The target is a site-specific integrase from Halorubraceae, or possibly one domain of it. The site is a patch of helices and adjoining loops that includes both ends of the chain.

Target sequence: MELEPIDPETALELYIAEKEMELSKSTLRSHRSRLGHFIRWCDERDITNLNELTGRKLQEFRLWRRNDGDLCKVSVKTQIDTLRVFIRWLGPSTL

Starting design, a 65-residue minibinder: SSEDEEQLEFLEMINRNAERRLPEHERRLEEAAGDPEVSRKLRRIIRLSRKFLREIRAQIEALQS

A model of the two together, with the target as the first chain:
Amino acid sequence: MELEPIDPETALELYIAEKEMELSKSTLRSHRSRLGHFIRWCDERDITNLNELTGRKLQEFRLWRRNDGDLCKVSVKTQIDTLRVFIRWLGPSTL
Amino acid sequence: SSEDEEQLEFLEMINRNAERRLPEHERRLEEAAGDPEVSRKLRRIIRLSRKFLREIRAQIEALQS
Repeated sequence: MELEPIDPETALELYIAEKEMELSKSTLRSHRSRLGHFIRWCDERDITNLNELTGRKLQEFRLWRRNDGDLCKVSVKTQIDTLRVFIRWLGPSTL
Repeated sequence: SSEDEEQLEFLEMINRNAERRLPEHERRLEEAAGDPEVSRKLRRIIRLSRKFLREIRAQIEALQS
């Protein structure tokens, strides 16, 4: 069997598909946009397998996102809170 | 190694969570008979869920071999 990575974008696609049943269109668009930045960061860091995520990498994303978008603290917090919702949905308690 | 054990724990947590959700989606699809829009969304979710589970299980198998 050929080993396929657990692609971050594939996981996001499933998350959005499931949340489409529960969230308003406006909220869904916001989540898609914020998590899209996380996917872009994964691509830049060559994170092709979700198994590569650690608490340290998530802190690196926080710093990167603040600088990338020149975000204030509230906007960074919103980005991270949305990512936490996605991570919690994913299930790992160690992140 | 301890790295392999940590990776396996991560994978088993996401596997358990995705396994829990899939039967719920399948049940909802059965209940959605007669609603084409809801049925279409649920079929997509189920297809993506099964793909995701296959990827997780392949990674678990690789670590256990």

The site runs from the target's N-terminal loop (Glu2 to Asp7) along a helix (Thr10 to Met21), and takes in Asn49 to Thr54 and Trp89 to Leu95. All structures and outcomes here are model predictions, and none is an experimental measurement.

Each trial mutates the template, the best binder so far, and is compared with it. Residues belong to the binder unless marked as the target's.

## Trial 1

In p.Lys41Arg/p.Lys51Tyr, the original Lys41 rests against target Glu20 and Met21, while Lys51 grazes target Thr10. The pair is predicted to impair binding greatly and is dropped. Tyr51 packs on target Thr10, but Arg41 keeps only target Met21. These modest shifts do not explain so large a setback.

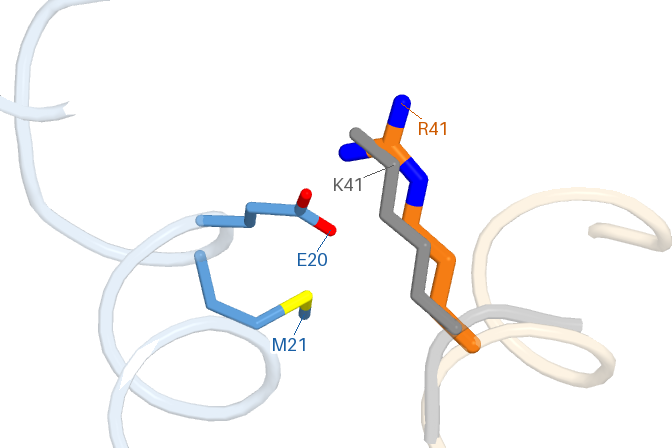
Close-up of p.Lys41Arg with target Glu20 and Met21, showing the old side chain in gray, the new one in orange and target residues in blue. Throughout, dashed lines are the polar contacts of just the one model drawn; some don't hold up in repeat predictions, and the text doesn't count them.

## Trial 2

Next comes p.Met13Ile/p.Gln59Asp. Met13 lies on target Pro92 and Ser93. Gln59 packs on target Leu3 and Ile6 and hydrogen-bonds to target Asn49 and the target Glu4 backbone. The mutations are predicted to impair binding, so the template stays. Ile13 shifts toward target Gly91, and Asp59 loses both bonds, plausibly because its carboxylate cannot donate hydrogen bonds and suits an acidic loop poorly.

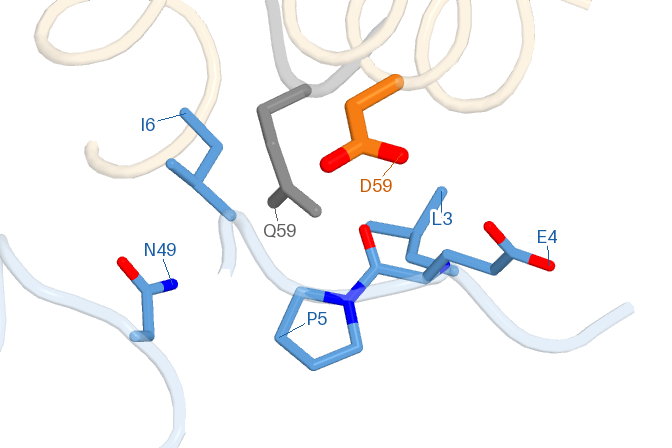
p.Gln59Asp beside target Leu3, Glu4, Pro5, Ile6 and Asn49.

## Trial 3

Before p.Asn17Leu/p.Ser49Lys, Asn17 hydrogen-bonds to the target Trp89 backbone and touches target Gly91; Ser49 brushes target Leu14 and Glu18. This variant is predicted to impair binding severely and is discarded. Its placement is too uncertain to assign contacts. Leucine lacks a polar tip and lysine may crowd serine's space, but either explanation is tentative.

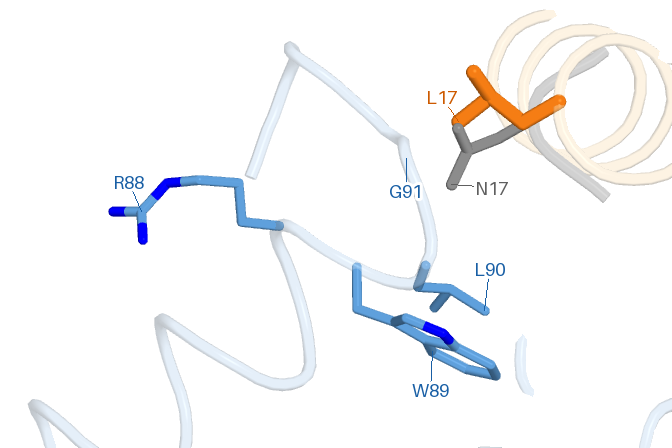
p.Asn17Leu, laid onto the template's pose, with target Arg88, Trp89, Leu90 and Gly91.

## Trial 4

With p.Glu9Asp/p.Asn17Arg/p.Ala62Ile, the bond from Asn17 to the target Trp89 backbone is tested again. Glu9 skims target Thr94, and Ala62 sits on target Leu3. Predicted binding is essentially unchanged, and the template is retained. Asp9 has no stable partner, and Arg17 and Ile62 only graze the target. The Asn17 bond therefore seems dispensable, at least in this combination.

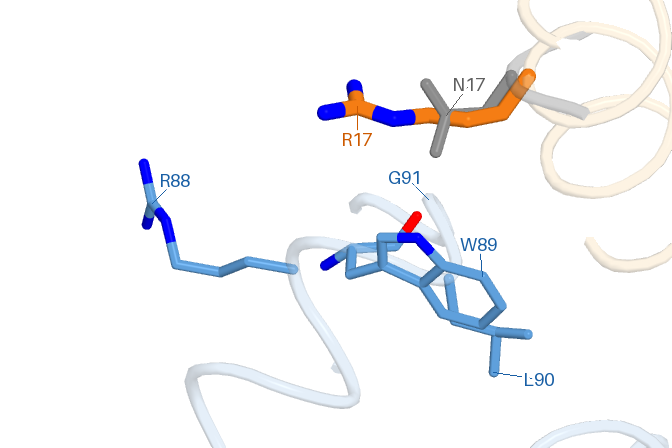
p.Asn17Arg near target Arg88, Trp89, Leu90 and Gly91.

## Trial 5

The mutations p.Ile45Val/p.Ile56Met/p.Ala62Leu alter three nonpolar contacts: Ile45 on target Ala17, Glu18 and Met21, Ile56 on target Ile6, and Ala62 on target Leu3. They are predicted to impair binding greatly and are rejected. Met56 and Leu62 keep the same partners, but the shorter Val45 misses target Met21. Phe10 and Ile14 also leave target Pro92, suggesting looser packing across both binder helices.

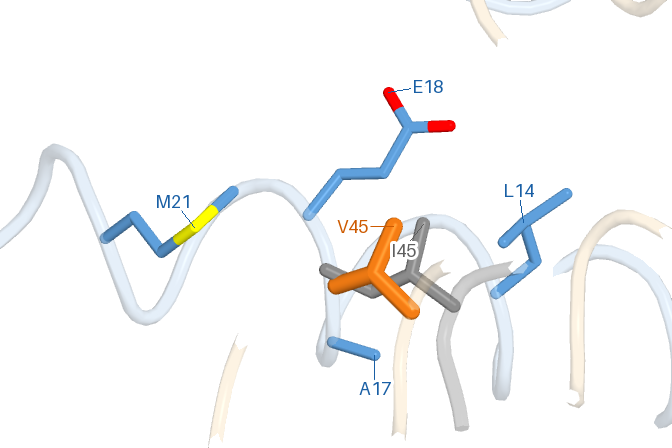
p.Ile45Val with target Leu14, Ala17, Glu18 and Met21.

## Trial 6

In p.Asn17His/p.Arg44Phe, Asn17 starts out bonded to the target Trp89 backbone, and Arg44 forms a salt bridge with target Glu13. Together the mutations are predicted to impair binding sharply, so neither is kept. His17 preserves the bond, while Phe44 lies on target Glu13 and Ala17. A nonpolar ring may be a poor neighbor for that carboxylate, though its effect is not isolated.

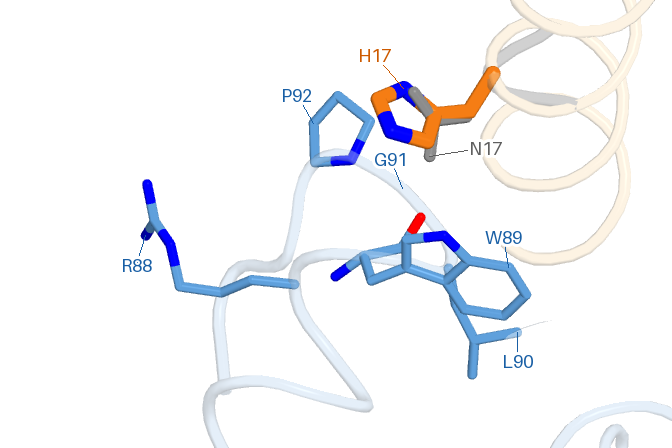
p.Asn17His with target Arg88, Trp89, Leu90, Gly91 and Pro92.

## Trial 7

The pair p.Glu9Leu/p.Ile56Met replaces Glu9, which hardly reaches target Thr94, and Ile56, which contacts target Ile6. It is predicted to impair binding greatly, leaving the template in place. Leu9 finds no steady partner. Met56 still meets target Ile6, but Phe52 loses target Leu90. As both Met56 variants fare badly, branched isoleucine may support this hydrophobic cluster better than flexible methionine.

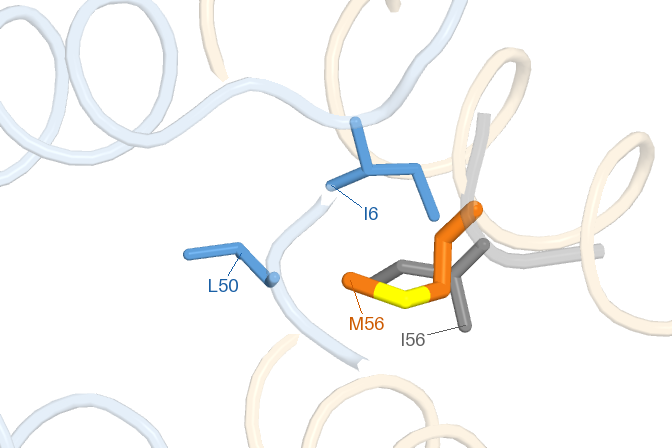
p.Ile56Met beside target Ile6 and Leu50.

## Trial 8

Before p.Asn17Tyr/p.His25Met/p.Leu48Tyr, Asn17 bonds to the target Trp89 backbone, His25 hydrogen-bonds to target Glu18, and Leu48 lies against target Glu13 and Leu14. The set is predicted to impair binding severely and is abandoned. No reliable arrangement of the complex emerges. Two bulky rings might obstruct the fit, and methionine cannot replace histidine's hydrogen bond.

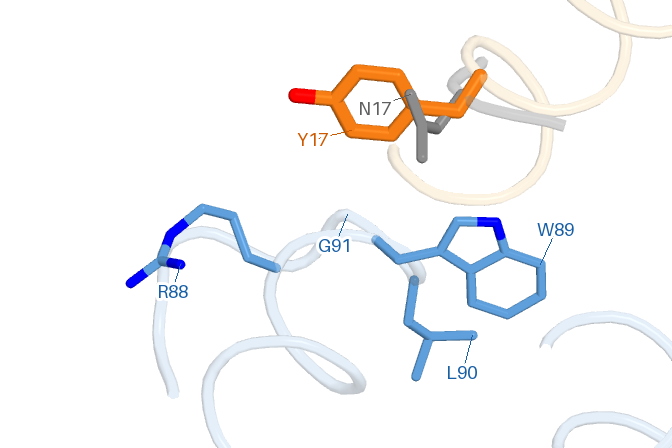
p.Asn17Tyr, superimposed on the template's pose, with target Arg88, Trp89, Leu90 and Gly91.

## Trial 9

In p.Met13Ile/p.Leu42Lys/p.Gln59Arg, the outgoing Met13 touches target Pro92 and Ser93, Leu42 touches target Met21, and Gln59 bridges the target's N-terminal loop and Asn49. The combination is predicted to impair binding greatly and is not adopted. Ile13 again trades target Ser93 for Gly91, and Lys42 scarcely meets target Met21. Arg59 keeps target Ile6 and Asn49 but loses the backbone bond. Weaker nonpolar packing probably contributes.

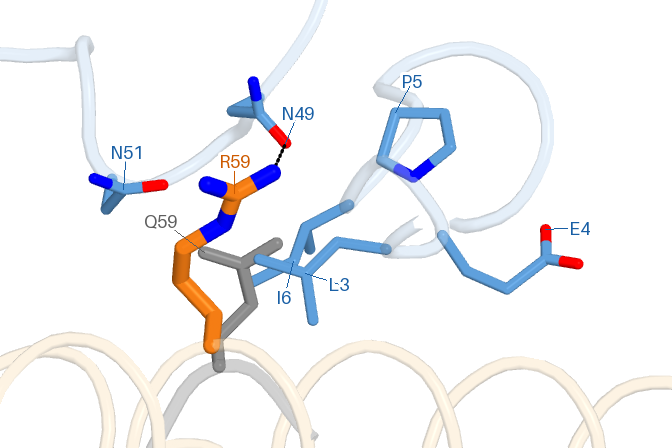
p.Gln59Arg among target Leu3, Glu4, Pro5, Ile6, Asn49 and Asn51.

## Trial 10

All three residues replaced in p.Arg21Phe/p.His25Asn/p.Ile45Val contact target Glu18: Arg21 by a salt bridge, His25 by a hydrogen bond and Ile45 by packing. Arg21 also bonds to the target Trp89 backbone. The trio is predicted to impair binding severely, and the template stands. The binder cannot be placed with confidence, perhaps because so many partners of one glutamate change at once.

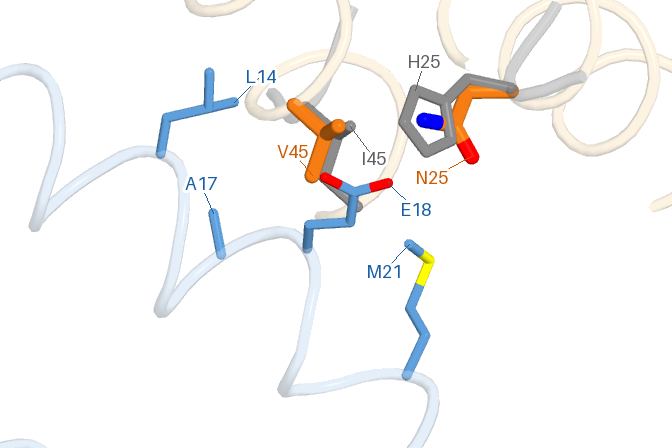
p.His25Asn/p.Ile45Val with target Leu14, Ala17, Glu18 and Met21.

## Trial 11

The pair p.Arg21His/p.Gln59Asn shortens Arg21, which joins target Glu18 and Trp89, and Gln59, which bonds to target Glu4 and Asn49. This is predicted to impair binding and is set aside. Asn59 retains both hydrogen bonds, whereas His21 makes no lasting contact. The likelier cause is thus the loss of arginine's reach and charge.

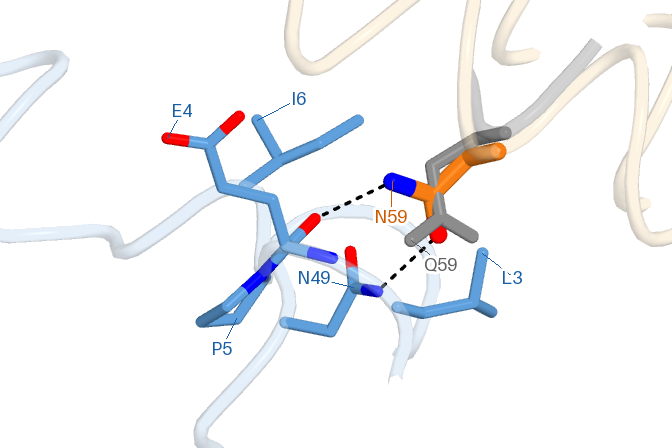
p.Gln59Asn with target Leu3, Glu4, Pro5, Ile6 and Asn49.

## Trial 12

Before p.Gln7Ser/p.Gln59Tyr, Gln7 hydrogen-bonds to target Asn51, and Gln59 to target Glu4 and Asn49. These mutations are predicted to impair binding, so the template is unchanged. Ser7 keeps its bond, but Tyr59 offers only packing. Phe52 also loses target Ile6 and Leu90, suggesting that the new ring disturbs the nearby hydrophobic contacts.

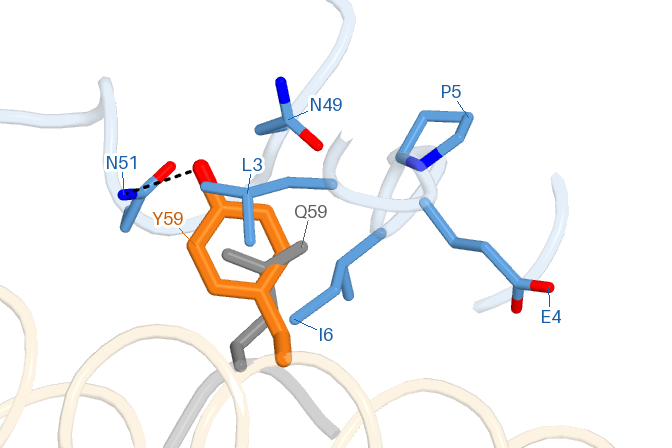
p.Gln59Tyr among target Leu3, Glu4, Pro5, Ile6, Asn49 and Asn51.

## Trial 13

In p.Gln59Met/p.Leu63Asn, the doubly hydrogen-bonded Gln59 changes along with Leu63, which brushes target Asn51. The variant is predicted to impair binding greatly and is dropped. Met59 rests on target Pro5 and Ile6 without hydrogen bonds, and Asn63 has no steady partner. A nonpolar side chain probably leaves the target's polar groups here unsatisfied.

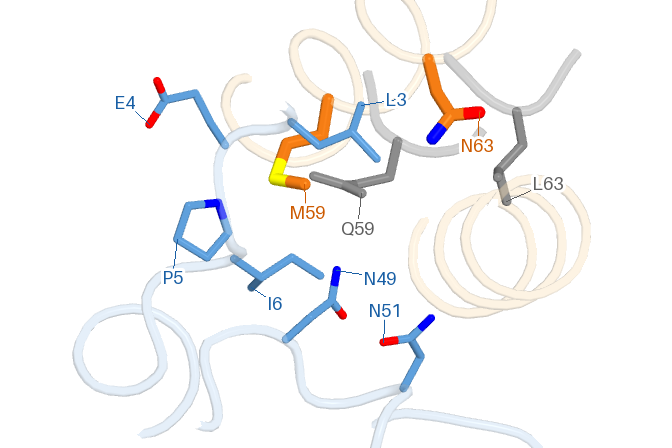
p.Gln59Met/p.Leu63Asn with target Leu3, Glu4, Pro5, Ile6, Asn49 and Asn51.

## Trial 14

The pair p.Glu6Arg/p.Glu55Gln replaces two acids. Glu6 has no stable target contact, while Glu55 packs on target Glu4 and Ile6, close to that glutamate's negative charge. The change is predicted to improve binding and becomes the template. Arg6 hydrogen-bonds to the backbone of target Asn51 and Leu53, and Gln55 to target Glu4 and the target Pro5 backbone. Both may help: arginine reaches new acceptors, and a neutral amide replaces repulsion with hydrogen bonding.

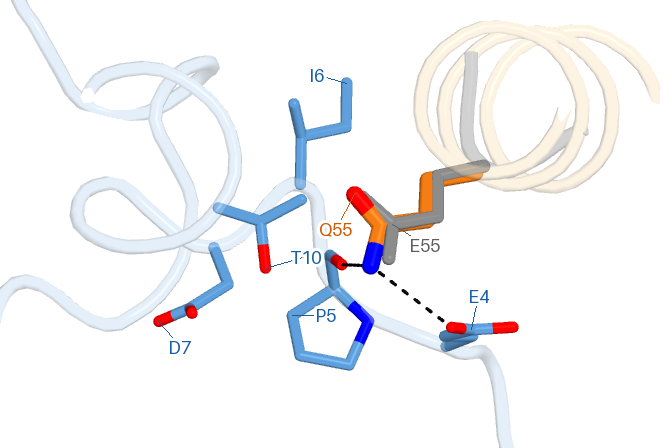
p.Glu55Gln with target Glu4, Pro5, Ile6, Asp7 and Thr10.

## Trial 15

Before p.Gln7Tyr/p.Ile14Tyr/p.Gln59His, Gln7 bonds to target Asn51, Ile14 packs on target Leu90 and Pro92, and Gln59 bonds to target Glu4 and Asn49. The three are predicted to impair binding greatly and are rejected. Tyr14 gains a bond to the target Leu50 backbone, but Tyr7 and His59 lose the asparagine bonds, and Arg6 loses both of its own. The added bulk may displace the first binder helix.

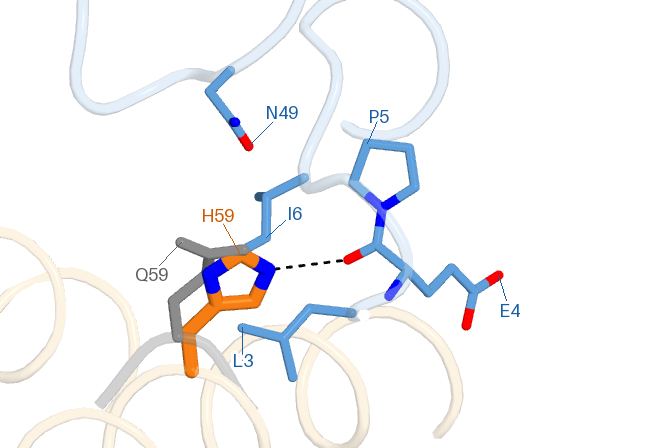
p.Gln59His beside target Leu3, Glu4, Pro5, Ile6 and Asn49.

## Trial 16

In p.Ala58Ser/p.Gln59Ser, Ala58 initially just touches target Leu3, while Gln59 packs on target Ile6 and bonds to target Asn49 and the target Glu4 backbone. The serines are predicted to improve binding and are carried forward. Ser58 takes over the backbone bond, and Ser59 keeps target Ile6 and Asn49. Sharing the work between two small hydroxyl-bearing residues may let the helix sit closer to the loop.

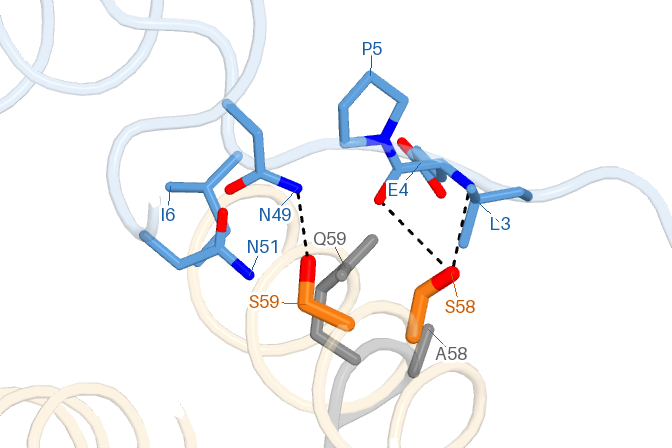
p.Ala58Ser/p.Gln59Ser with target Leu3, Glu4, Pro5, Ile6, Asn49 and Asn51.

## Trial 17

With p.Leu11Asp/p.Ile14Val/p.Arg44Lys, the contacts at stake are Leu11 on target Asn51, Ile14 on target Leu90 and Pro92, and the salt bridge from Arg44 to target Glu13. The set is predicted to improve binding and forms the new template. Asp11 hydrogen-bonds to target Asn51, as Gln7 ceases to, and reaches target Ile6. Val14 keeps both partners, while Lys44 makes no steady contact. Aspartate may suit the target's amide better than leucine, and that salt bridge appears expendable.

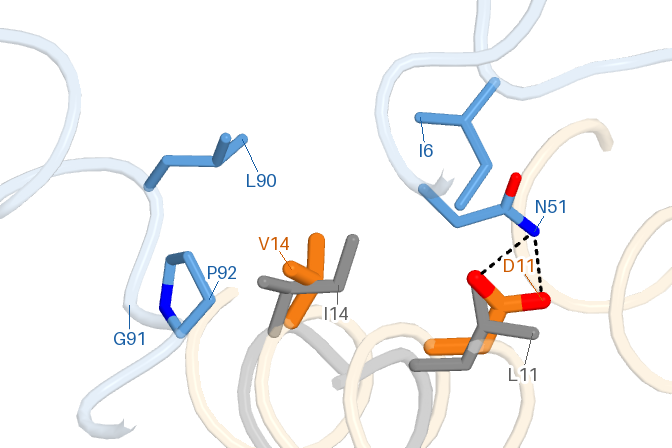
p.Leu11Asp/p.Ile14Val with target Ile6, Asn51, Leu90, Gly91 and Pro92.

## Trial 18

Before p.Leu48Ala/p.Ser49Phe, Leu48 covers target Glu13 and Leu14, while Ser49 lightly touches target Leu14 and Glu18. The pair is predicted to impair binding greatly and is discarded. Ala48 keeps only target Leu14, and Phe49 presses on target Leu14 and Glu18. Moving bulk along the helix may leave a gap at one position and crowding at the next.

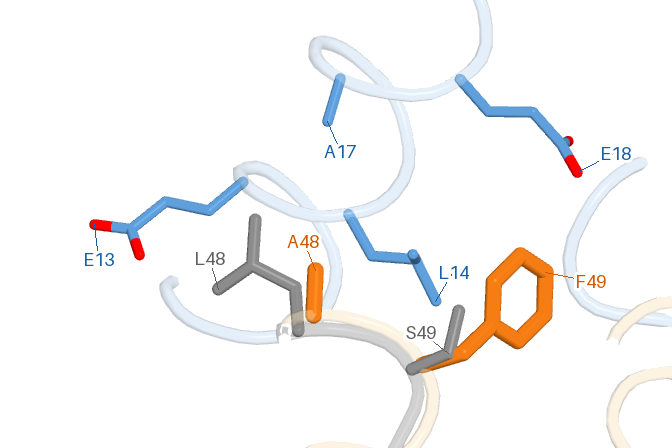
p.Leu48Ala/p.Ser49Phe with target Glu13, Leu14, Ala17 and Glu18.

## What this target wants

The best design is the template from trial 17, carrying p.Glu6Arg/p.Leu11Asp/p.Ile14Val/p.Arg44Lys/p.Glu55Gln/p.Ala58Ser/p.Gln59Ser. These mutations are predicted to improve binding greatly over the start, and the interface is modelled with confidence.

Final sequence: SSEDERQLEFDEMVNRNAERRLPEHERRLEEAAGDPEVSRKLRKIIRLSRKFLRQIRSSIEALQS

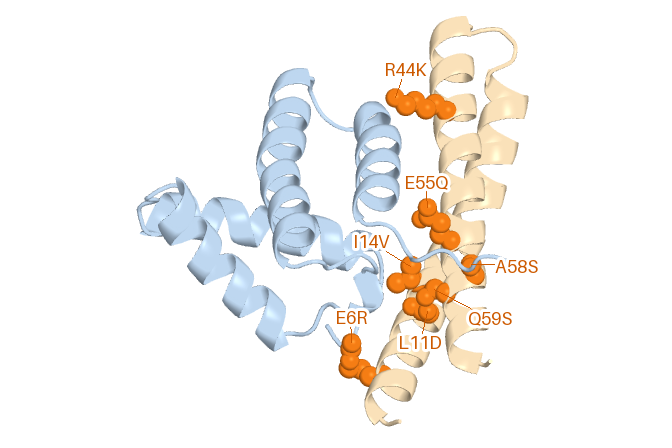
The whole final complex, with the target pale blue, the binder pale orange and side chains that differ from the start as orange spheres.

The predictions favor a nonpolar center with well-matched side-chain sizes. Phe10, Met13 and Val14 cover the region around target Pro92, while Phe52 and Ile56 meet target Ile6. Leu42, Ile45 and Leu48 follow the target helix from Met21 to Leu14. Along that helix, target Glu18 is best served by a long cation at binder position 21 and a hydrogen-bonding partner at 25.

At the edges, the predictions favor polar residues: Arg6 for the backbone of target Asn51 and Leu53, Asp11 for target Asn51, and small serines at 58 and 59 for target Glu4 and Asn49. Position 55 suits neutral glutamine, which in the final model bonds to target Thr10 and the target Asp7 backbone.

They disfavor acids facing target Glu4, rings at binder positions 17 and 59, larger residues at 49, valine at 45, methionine at 56, and exchanging Leu48 for alanine or tyrosine. Because every trial combines mutations, each preference for a single position remains an inference.